The target is a DUF1798 family protein from Piscibacillus halophilus: MRLTEEIKNRDLEEMHHRYFYERKFDRKNYDDFNLMKQEATPVFEKIEKWEEEANTHVHKLPIFPNQIKNTKDNIEIMILHSYFNDVRKKRFVELYQSVQYNLNLILDQ

The starting binder is a 118-residue nanobody: QVKLEESGGGLVQAGGSLRLSCAASGSTSSILTTGWFRQAPGKEREFVADIFKTLDLKYYADSVKGRFTIYRDNYKNTVYLQMNSLKPEDTAVYYCNAATKKGGIQYWGQGTQVTVSS

In silico complex, binder last:
């Protein structure tokens, strides 16, 4: 489950840093939109590979398949919110904590 | 591989409407965004509209805002471009484009002709 550790320790922390400390991207600005797509594509790909791997081993994990899908969906939403800063801090932190909790369940095996 | 097939082009008088369709097949789960570009004779291909597959996040070129609407039907794996209040300058071949999660690889349709007569 190396991808789970990478997502938790690298990608989630980059999203957190981006949300709190980096320039807010403008959804109406085409250059910002394209830059976000370009930068985020490798992370979207990693999360897809992570979901495939997690589903392959789900019978050995302390979570259900729908939790894997929900975690993936939440990470993808967090990527977008981290660039556009378009949700309140409390909501972003709730998403971050929810994802981190599920990833820790997988890692503590 | 993703395969895109456009339809809905044609000849229409200024002020009229057309709806373009882009049906996706193949590895459609890899699609991140689907959009439309257009190219008039002797001009460079230009961006028209783009939409995320899983989120209702849309972007439009300034020249079409308020007149064109992009939307999707994920059940049919189809993205639509509703074009209203058409002008002669909208005359072009319209191409569907899908950007994928896999290394930023993009796929293009064959194009559909839209001709707006004055």
């Amino acid at each position: 489950m190396r991808l789970t550790e990478e997502i938790k320790n690298r990608d989630l922390e980059e999203m957190h840093h981006r949300y709190f400390y980096e320039r807010k991207f403008d959804r109406k600005n085409y250059d910002d939109f394209n830059l976000m797509k370009q930068e985020a594509t490798p992370v979207f790909e990693k999360i897809e590979k992570w979901e495939e791997e997690a589903n392959t081993h789900v019978h050995k994990l302390p979570i259900f398949p729908n939790q894997i899908k929900n975690t993936k969906d939440n990470i993808e939403i967090m990527i977008l919110h981290s660039y556009f800063n378009d949700v309140r801090k409390k909501r972003f932190v709730e998403l971050y904590q929810s994802v981190q909790y599920n990833l820790n369940l997988i890692l503590d095996q | 591989q993703v395969k895109l097939e456009e339809s809905g082009g044609g000849l229409v008088q200024a002020g009229g409407s057309l709806r373009l369709s882009c049906a996706a097949s193949g590895s459609t789960s890899s699609i991140l965004t689907t959009g439309w570009f257009r190219q008039a004779p002797g001009k460079e291909r230009e961006f028209v509209a783009d939409i995320f597959k899983t989120l209702d996040l849309k972007y439009y070129a300034d020249s079409v805002k308020g007149r064109f609407t992009i939307y999707r039907d994920n059940y049919k794996n189809t993205v639509y471009l509703q074009m209203n209040s058409l002008k002669p300058e909208d005359t072009a071949v319209y191409y569907c484009n899908a950007a994928t999660k896999k290394g930023g690889i993009q796929y293009w349709g064959q194009g559909t002709q839209v001709t707006v007569s004055s």

The site is mostly helical. It combines aromatic and hydrophobic target residues, including Tyr30, Phe33, Phe44, Leu80 and Phe84, with polar and charged ones such as Lys37, Thr41, Glu45, Glu48 and Glu76, plus a loop from Arg27 to Asn29. Numbering runs sequentially along each chain instead of following an antibody scheme, and every mutation is in the binder. All structures and binding effects here are computed, and none has been tested experimentally.

The first variant makes two changes in the binder's CDR2 loop, Phe52Glu and Leu55Gly. The starting design cannot be placed reliably on the target, so neither old residue has contacts to describe. Put simply, the pair is predicted to make this binder stick less tightly. Placement stays uncertain, leaving the loss unexplained, and the start remains the baseline, meaning the best design so far.

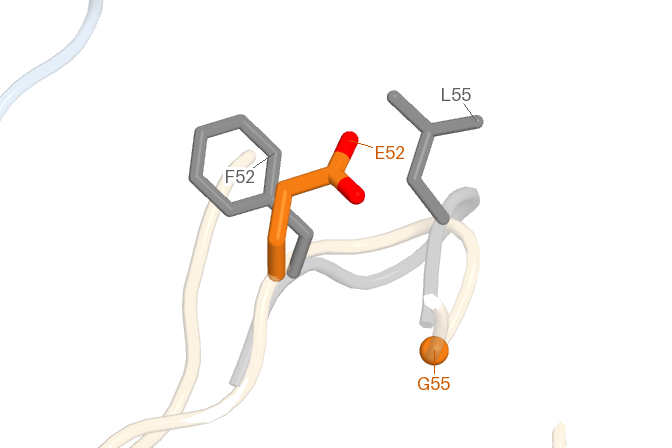
Phe52Glu and Leu55Gly, with the old binder laid onto the new pose, old side chains gray and new ones orange; target residues, blue in close-ups, are too distant to appear here. These views use one predicted model apiece and draw its polar contacts as dashes; the text follows the consensus of the predictions, so the two can differ.

Next come Leu32Ile in CDR1 and Phe52Leu in CDR2, again with no known contacts beforehand. Here the mutations lower predicted binding. Both positions stay hydrophobic, but without a trustworthy complex there is no telling which change matters.

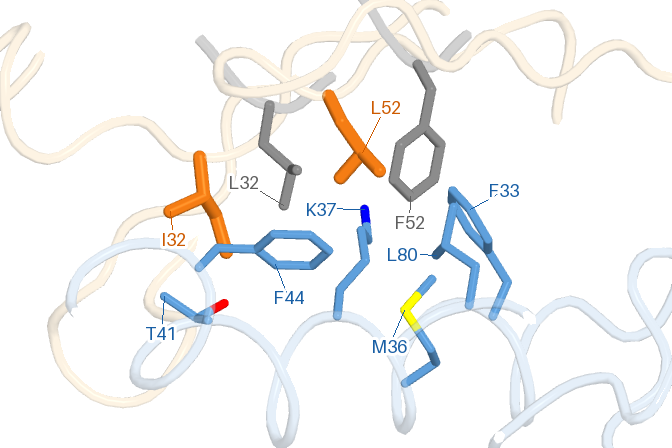
Leu32Ile and Phe52Leu beside target Phe33, Met36, Lys37, Thr41, Phe44 and Leu80.

Asp50Val replaces a negative charge in CDR2 with a small hydrophobic branch. This variant's modeled grip on the target is looser than before. It too lacks a settled position, though the single change suggests that aspartate offers something valine cannot.

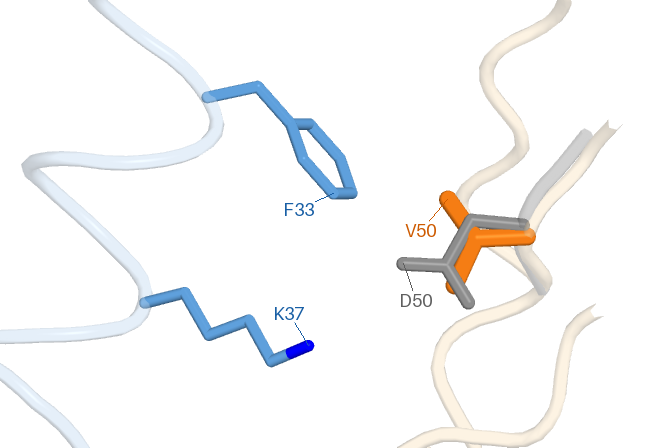
Asp50Val with target Phe33 and Lys37.

Phe52Val and Tyr59Arg remove two aromatic rings from CDR2, neither with an established partner. With these mutations, the binder is expected to bind less avidly. There are no dependable contacts to say why, and the baseline is unchanged.

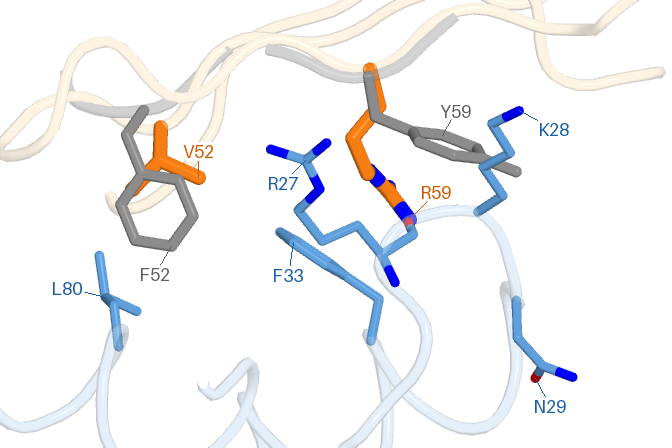
Phe52Val and Tyr59Arg, the old binder laid onto the new pose, near target Arg27, Lys28, Asn29, Phe33 and Leu80.

Ala99Tyr puts a large ring in CDR3, replacing a methyl group with no known contacts. Put simply, it is predicted to make the binder stick far more tightly, and it joins the baseline. The complex is now well defined: Tyr99 lies against target Lys37 and Thr41 and hydrogen-bonds to the latter. Tyrosine probably supplies an anchor that alanine is too short to provide.

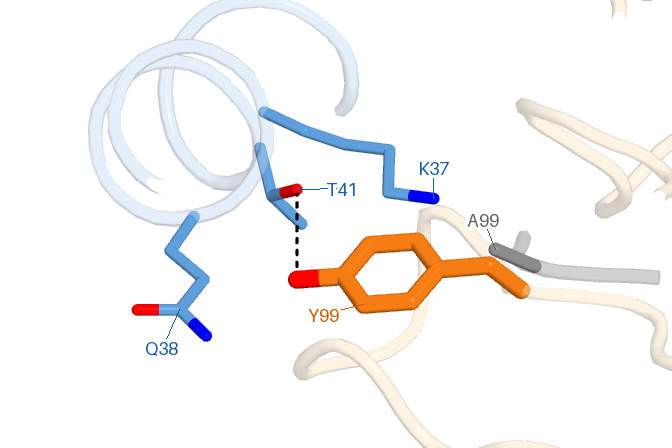
Ala99Tyr beside target Lys37, Gln38 and Thr41.

Thr33Ile in CDR1 and Asp50Arg in CDR2 alter two partners of target Lys37. Binder Thr33 touches that lysine and hydrogen-bonds to it, while Asp50 forms a salt bridge with it and rests on target Phe33. Here the pair sharply lowers predicted binding and is discarded. The binder no longer docks reliably. Isoleucine lacks the hydroxyl and arginine would bring a positive charge toward the lysine, so either could be responsible.

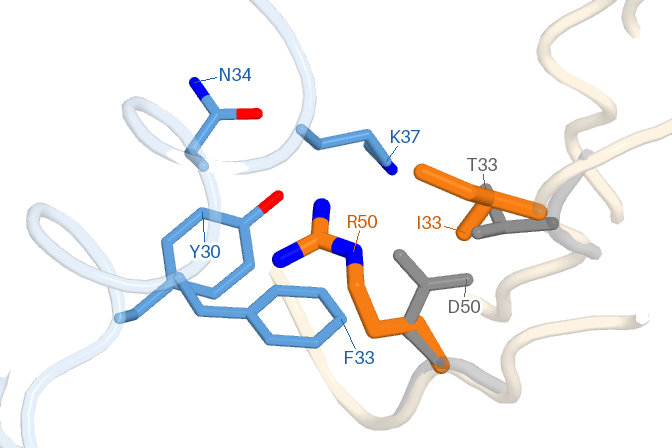
Thr33Ile and Asp50Arg, laid onto the earlier design's pose, with target Tyr30, Phe33, Asn34 and Lys37.

Leu57Tyr changes a CDR2 residue sitting against target Phe33 and Leu80, and Gly104Pro changes a CDR3 residue that grazes target Thr41. The variant's computed grip is looser than the baseline's. Tyr57 meets target Arg27, Leu80 and Phe84 and hydrogen-bonds to Asp86, but Pro104 has no lasting contact, and binder Tyr99 loses its hold on Thr41. A stiffer CDR3 or a bulkier CDR2 may be disturbing that anchor.

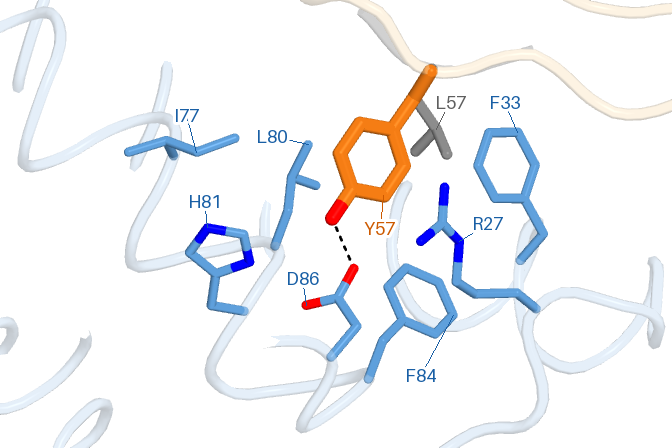
Leu57Tyr among target Arg27, Phe33, Leu80, Phe84 and Asp86.

Lys101Ile and Lys102Tyr remove two charges from CDR3. Lys101 lies on target Phe44 and Glu45 and forms a salt bridge with Glu48, while Lys102 only brushes Glu45. With both mutations, the binder is expected to bind more avidly, and both are kept. Ile101 fits against all three target residues, Tyr102 rests on Glu45, and binder Asp50 trades target Phe33 for Tyr30, gaining a hydrogen bond. Packing may be worth more here than a salt bridge that competes with water.

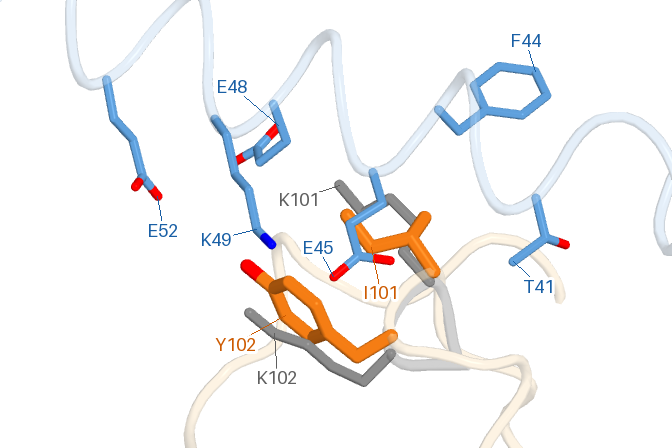
Lys101Ile and Lys102Tyr near target Thr41, Phe44, Glu45 and Glu48.

Thr33Leu arrives with Tyr102Asn. The threonine now touches target Phe33 and Lys37, hydrogen-bonding to the lysine, and the tyrosine leans on target Glu45. Put simply, the modeled binder sticks far less tightly, so the baseline stands. Its placement becomes uncertain, as it did when Thr33Ile removed the same hydroxyl. That hints at a need for the hydrogen bond, although both variants carry a second mutation.

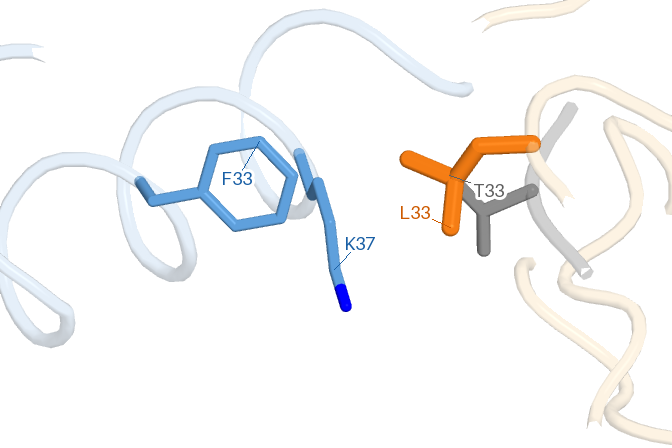
Thr33Leu with target Phe33 and Lys37.

Thr33Ser trims a methyl group from that same threonine, while Ile105Thr changes a CDR3 residue with no consistent target contact. Here the pair raises predicted binding and enters the baseline. Ser33 keeps the hydrogen bond to target Lys37, and binder Phe52 now meets that lysine too. Binder Leu55 gains contact with target His81 and a backbone hydrogen bond to Arg27, though some packing is lost elsewhere. The smaller serine may let CDR2 settle closer, but its effect cannot be separated from that of Thr105.

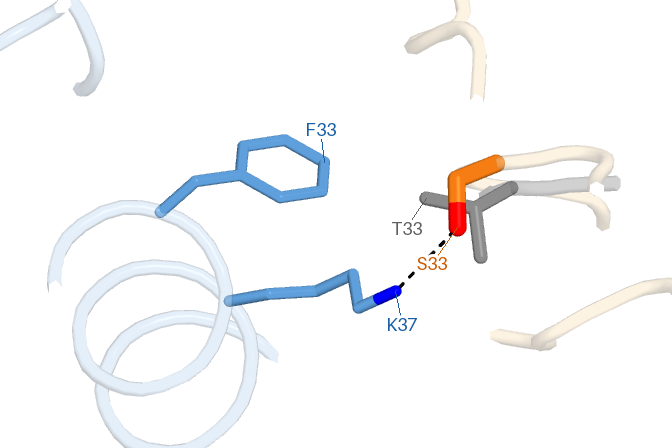
Thr33Ser with target Phe33 and Lys37.

Asp50Gly is paired with Gly103Lys in CDR3. Asp50 touches and hydrogen-bonds to target Tyr30 and pairs with the charge of Lys37, while Gly103 skims target Thr41 and Glu45. This variant's predicted grip is far looser than the baseline's. Gly50 makes no stable contact, Lys103 still only skims the surface, and binder Leu55 lets go of target Arg27 and His81. Losing the carboxylate is the likelier cause, in line with the valine and arginine variants at position 50.

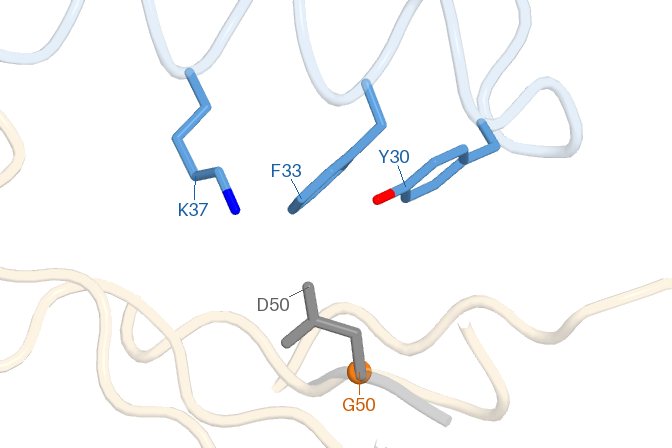
Asp50Gly beside target Tyr30, Phe33 and Lys37.

Tyr99Arg and Tyr102Phe replace two CDR3 tyrosines. The first rests on target Lys37 and hydrogen-bonds to Thr41, and the second now only grazes target Glu45. With these mutations, the binder is expected to bind far less avidly, and neither is kept. Phe102 sits against Glu45, but Arg99 brings a positive charge close to Lys37, and binder Ser33 and Asp50 lose their hydrogen bonds. Repulsion plausibly unsettles the whole cluster around the lysine.

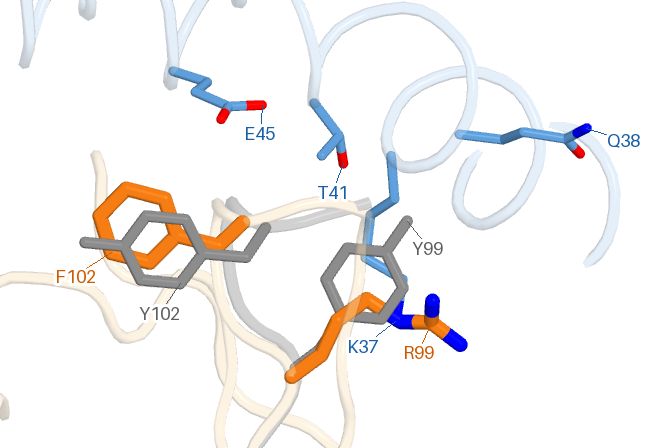
Tyr99Arg and Tyr102Phe with target Lys37, Gln38, Thr41 and Glu45.

Ser29Arg lengthens a CDR1 residue that hydrogen-bonds to target Glu48. Put simply, the binder is predicted to stick about as tightly as before, and the baseline keeps serine. Arg29 forms salt bridges with target Glu48 and Glu51, and binder Lys53 also pairs with Glu48. However, the arginine sits near target Lys72, and that repulsion, along with the cost of shedding water, may cancel the gains.

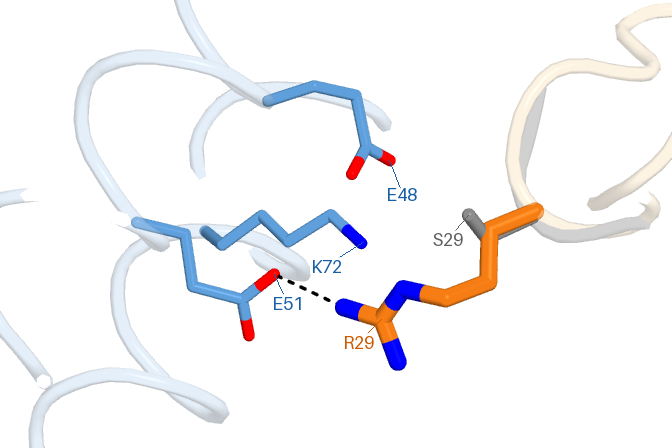
Ser29Arg near target Glu48, Glu51 and Lys72.

Leu55Val and Tyr99Ser shrink two side chains. Leu55 touches target Leu80 and His81 and makes a backbone hydrogen bond to Arg27, while Tyr99 engages target Lys37 and Thr41. Here the mutations lower computed binding and are set aside. Val55 retains only Leu80, and Ser99 hardly reaches Lys37. Both seem too short, and serine's hydroxyl does not recover the bond to Thr41.

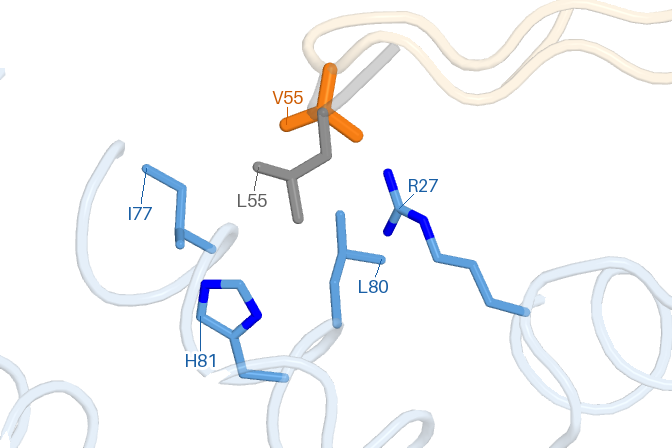
Leu55Val among target Arg27, Ile77, Leu80 and His81.

Leu32Arg is combined with Tyr102Phe. Leu32 nestles against target Thr41 and Phe44, and Tyr102 lightly touches target Glu45. The variant's modeled grip is far looser than the baseline's. Phe102 remains marginal, while Arg32 keeps Phe44 and forms salt bridges with target Glu48 and Glu76. Binder Ser29 and Lys53 lose their bonds to those same glutamates, so the arginine may simply be displacing existing partners.

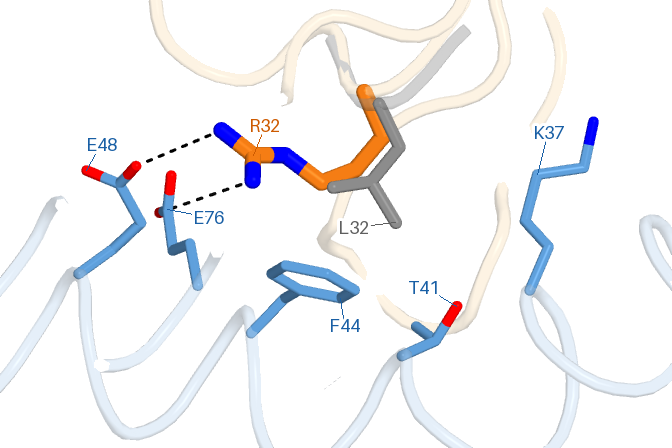
Leu32Arg with target Lys37, Thr41, Phe44, Glu48 and Glu76.

Tyr59Arg comes with Gly103Thr. Tyr59 spreads across target Lys28, Asn29, Tyr30 and Phe33 and hydrogen-bonds to the backbone of Arg27, while Gly103 brushes target Thr41 and Glu45. With this pair, the binder is expected to bind less avidly. Thr103 adds little. Arg59 keeps Tyr30 and Phe33 and bonds to target Asn34, but it leaves the loop and approaches Lys37, while binder Asp50 loses Tyr30. Lost loop contacts and charge repulsion probably both contribute.

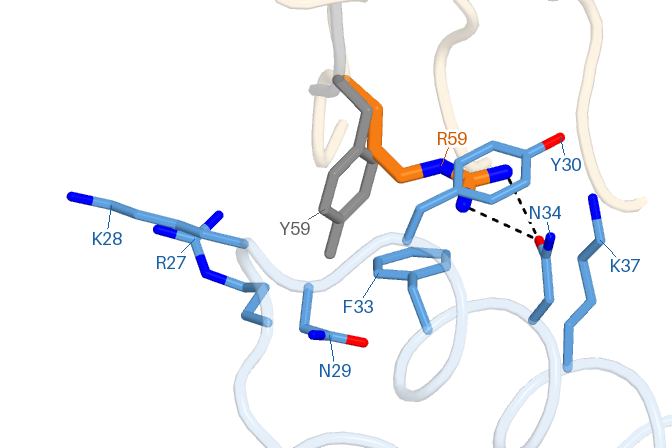
Tyr59Arg beside target Arg27, Lys28, Asn29, Tyr30, Phe33, Asn34 and Lys37.

The best design overall carries Thr33Ser, Ala99Tyr, Lys101Ile, Lys102Tyr and Ile105Thr, has a confidently modeled interface, and is predicted to bind far better than the start: QVKLEESGGGLVQAGGSLRLSCAASGSTSSILSTGWFRQAPGKEREFVADIFKTLDLKYYADSVKGRFTIYRDNYKNTVYLQMNSLKPEDTAVYYCNAYTIYGGTQYWGQGTQVTVSS

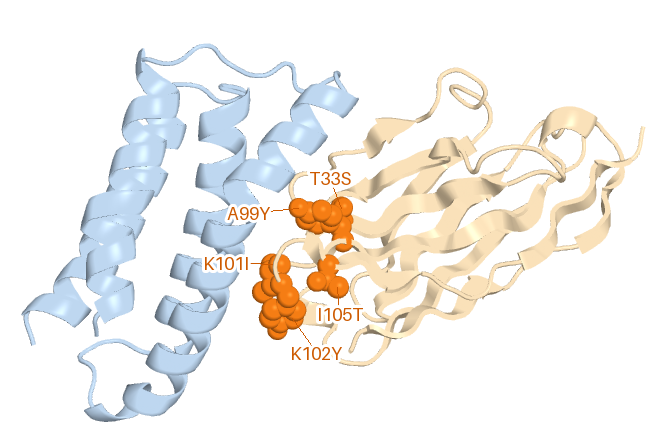
The whole final complex, with the target pale blue, the binder pale orange and side chains that differ from the start shown as orange spheres.

Above all, the predictions favor a binder that surrounds target Lys37 with complementary chemistry. That means aspartate at binder position 50 for the charge, a small hydroxyl side chain at 33 for a hydrogen bond, and tyrosine at 99 to lie along the lysine and reach target Thr41. Of the retained mutations, only Ala99Tyr shows its benefit in isolation.

Around this center, they favor hydrophobic and aromatic packing. Binder Leu32 and Ile101 cover target Phe44, binder Phe52, Leu55 and Leu57 gather around target Leu80, and binder Tyr59 spans the target loop and joins framework Phe47 against target Tyr30. Binder Ser29 and Lys53 add polar links to target Glu48 and Glu76, respectively.

The predictions argue against placing positive charge near target Lys37, removing the binder's carboxylate at 50 or hydroxyl at 33, and shortening its side chains at 52, 55 or 99, though much of that evidence comes from paired mutations. Extra salt bridges to the target's glutamates bring no predicted gain in these variants, so the favored design keeps the lysine's partners intact and packs closely around them.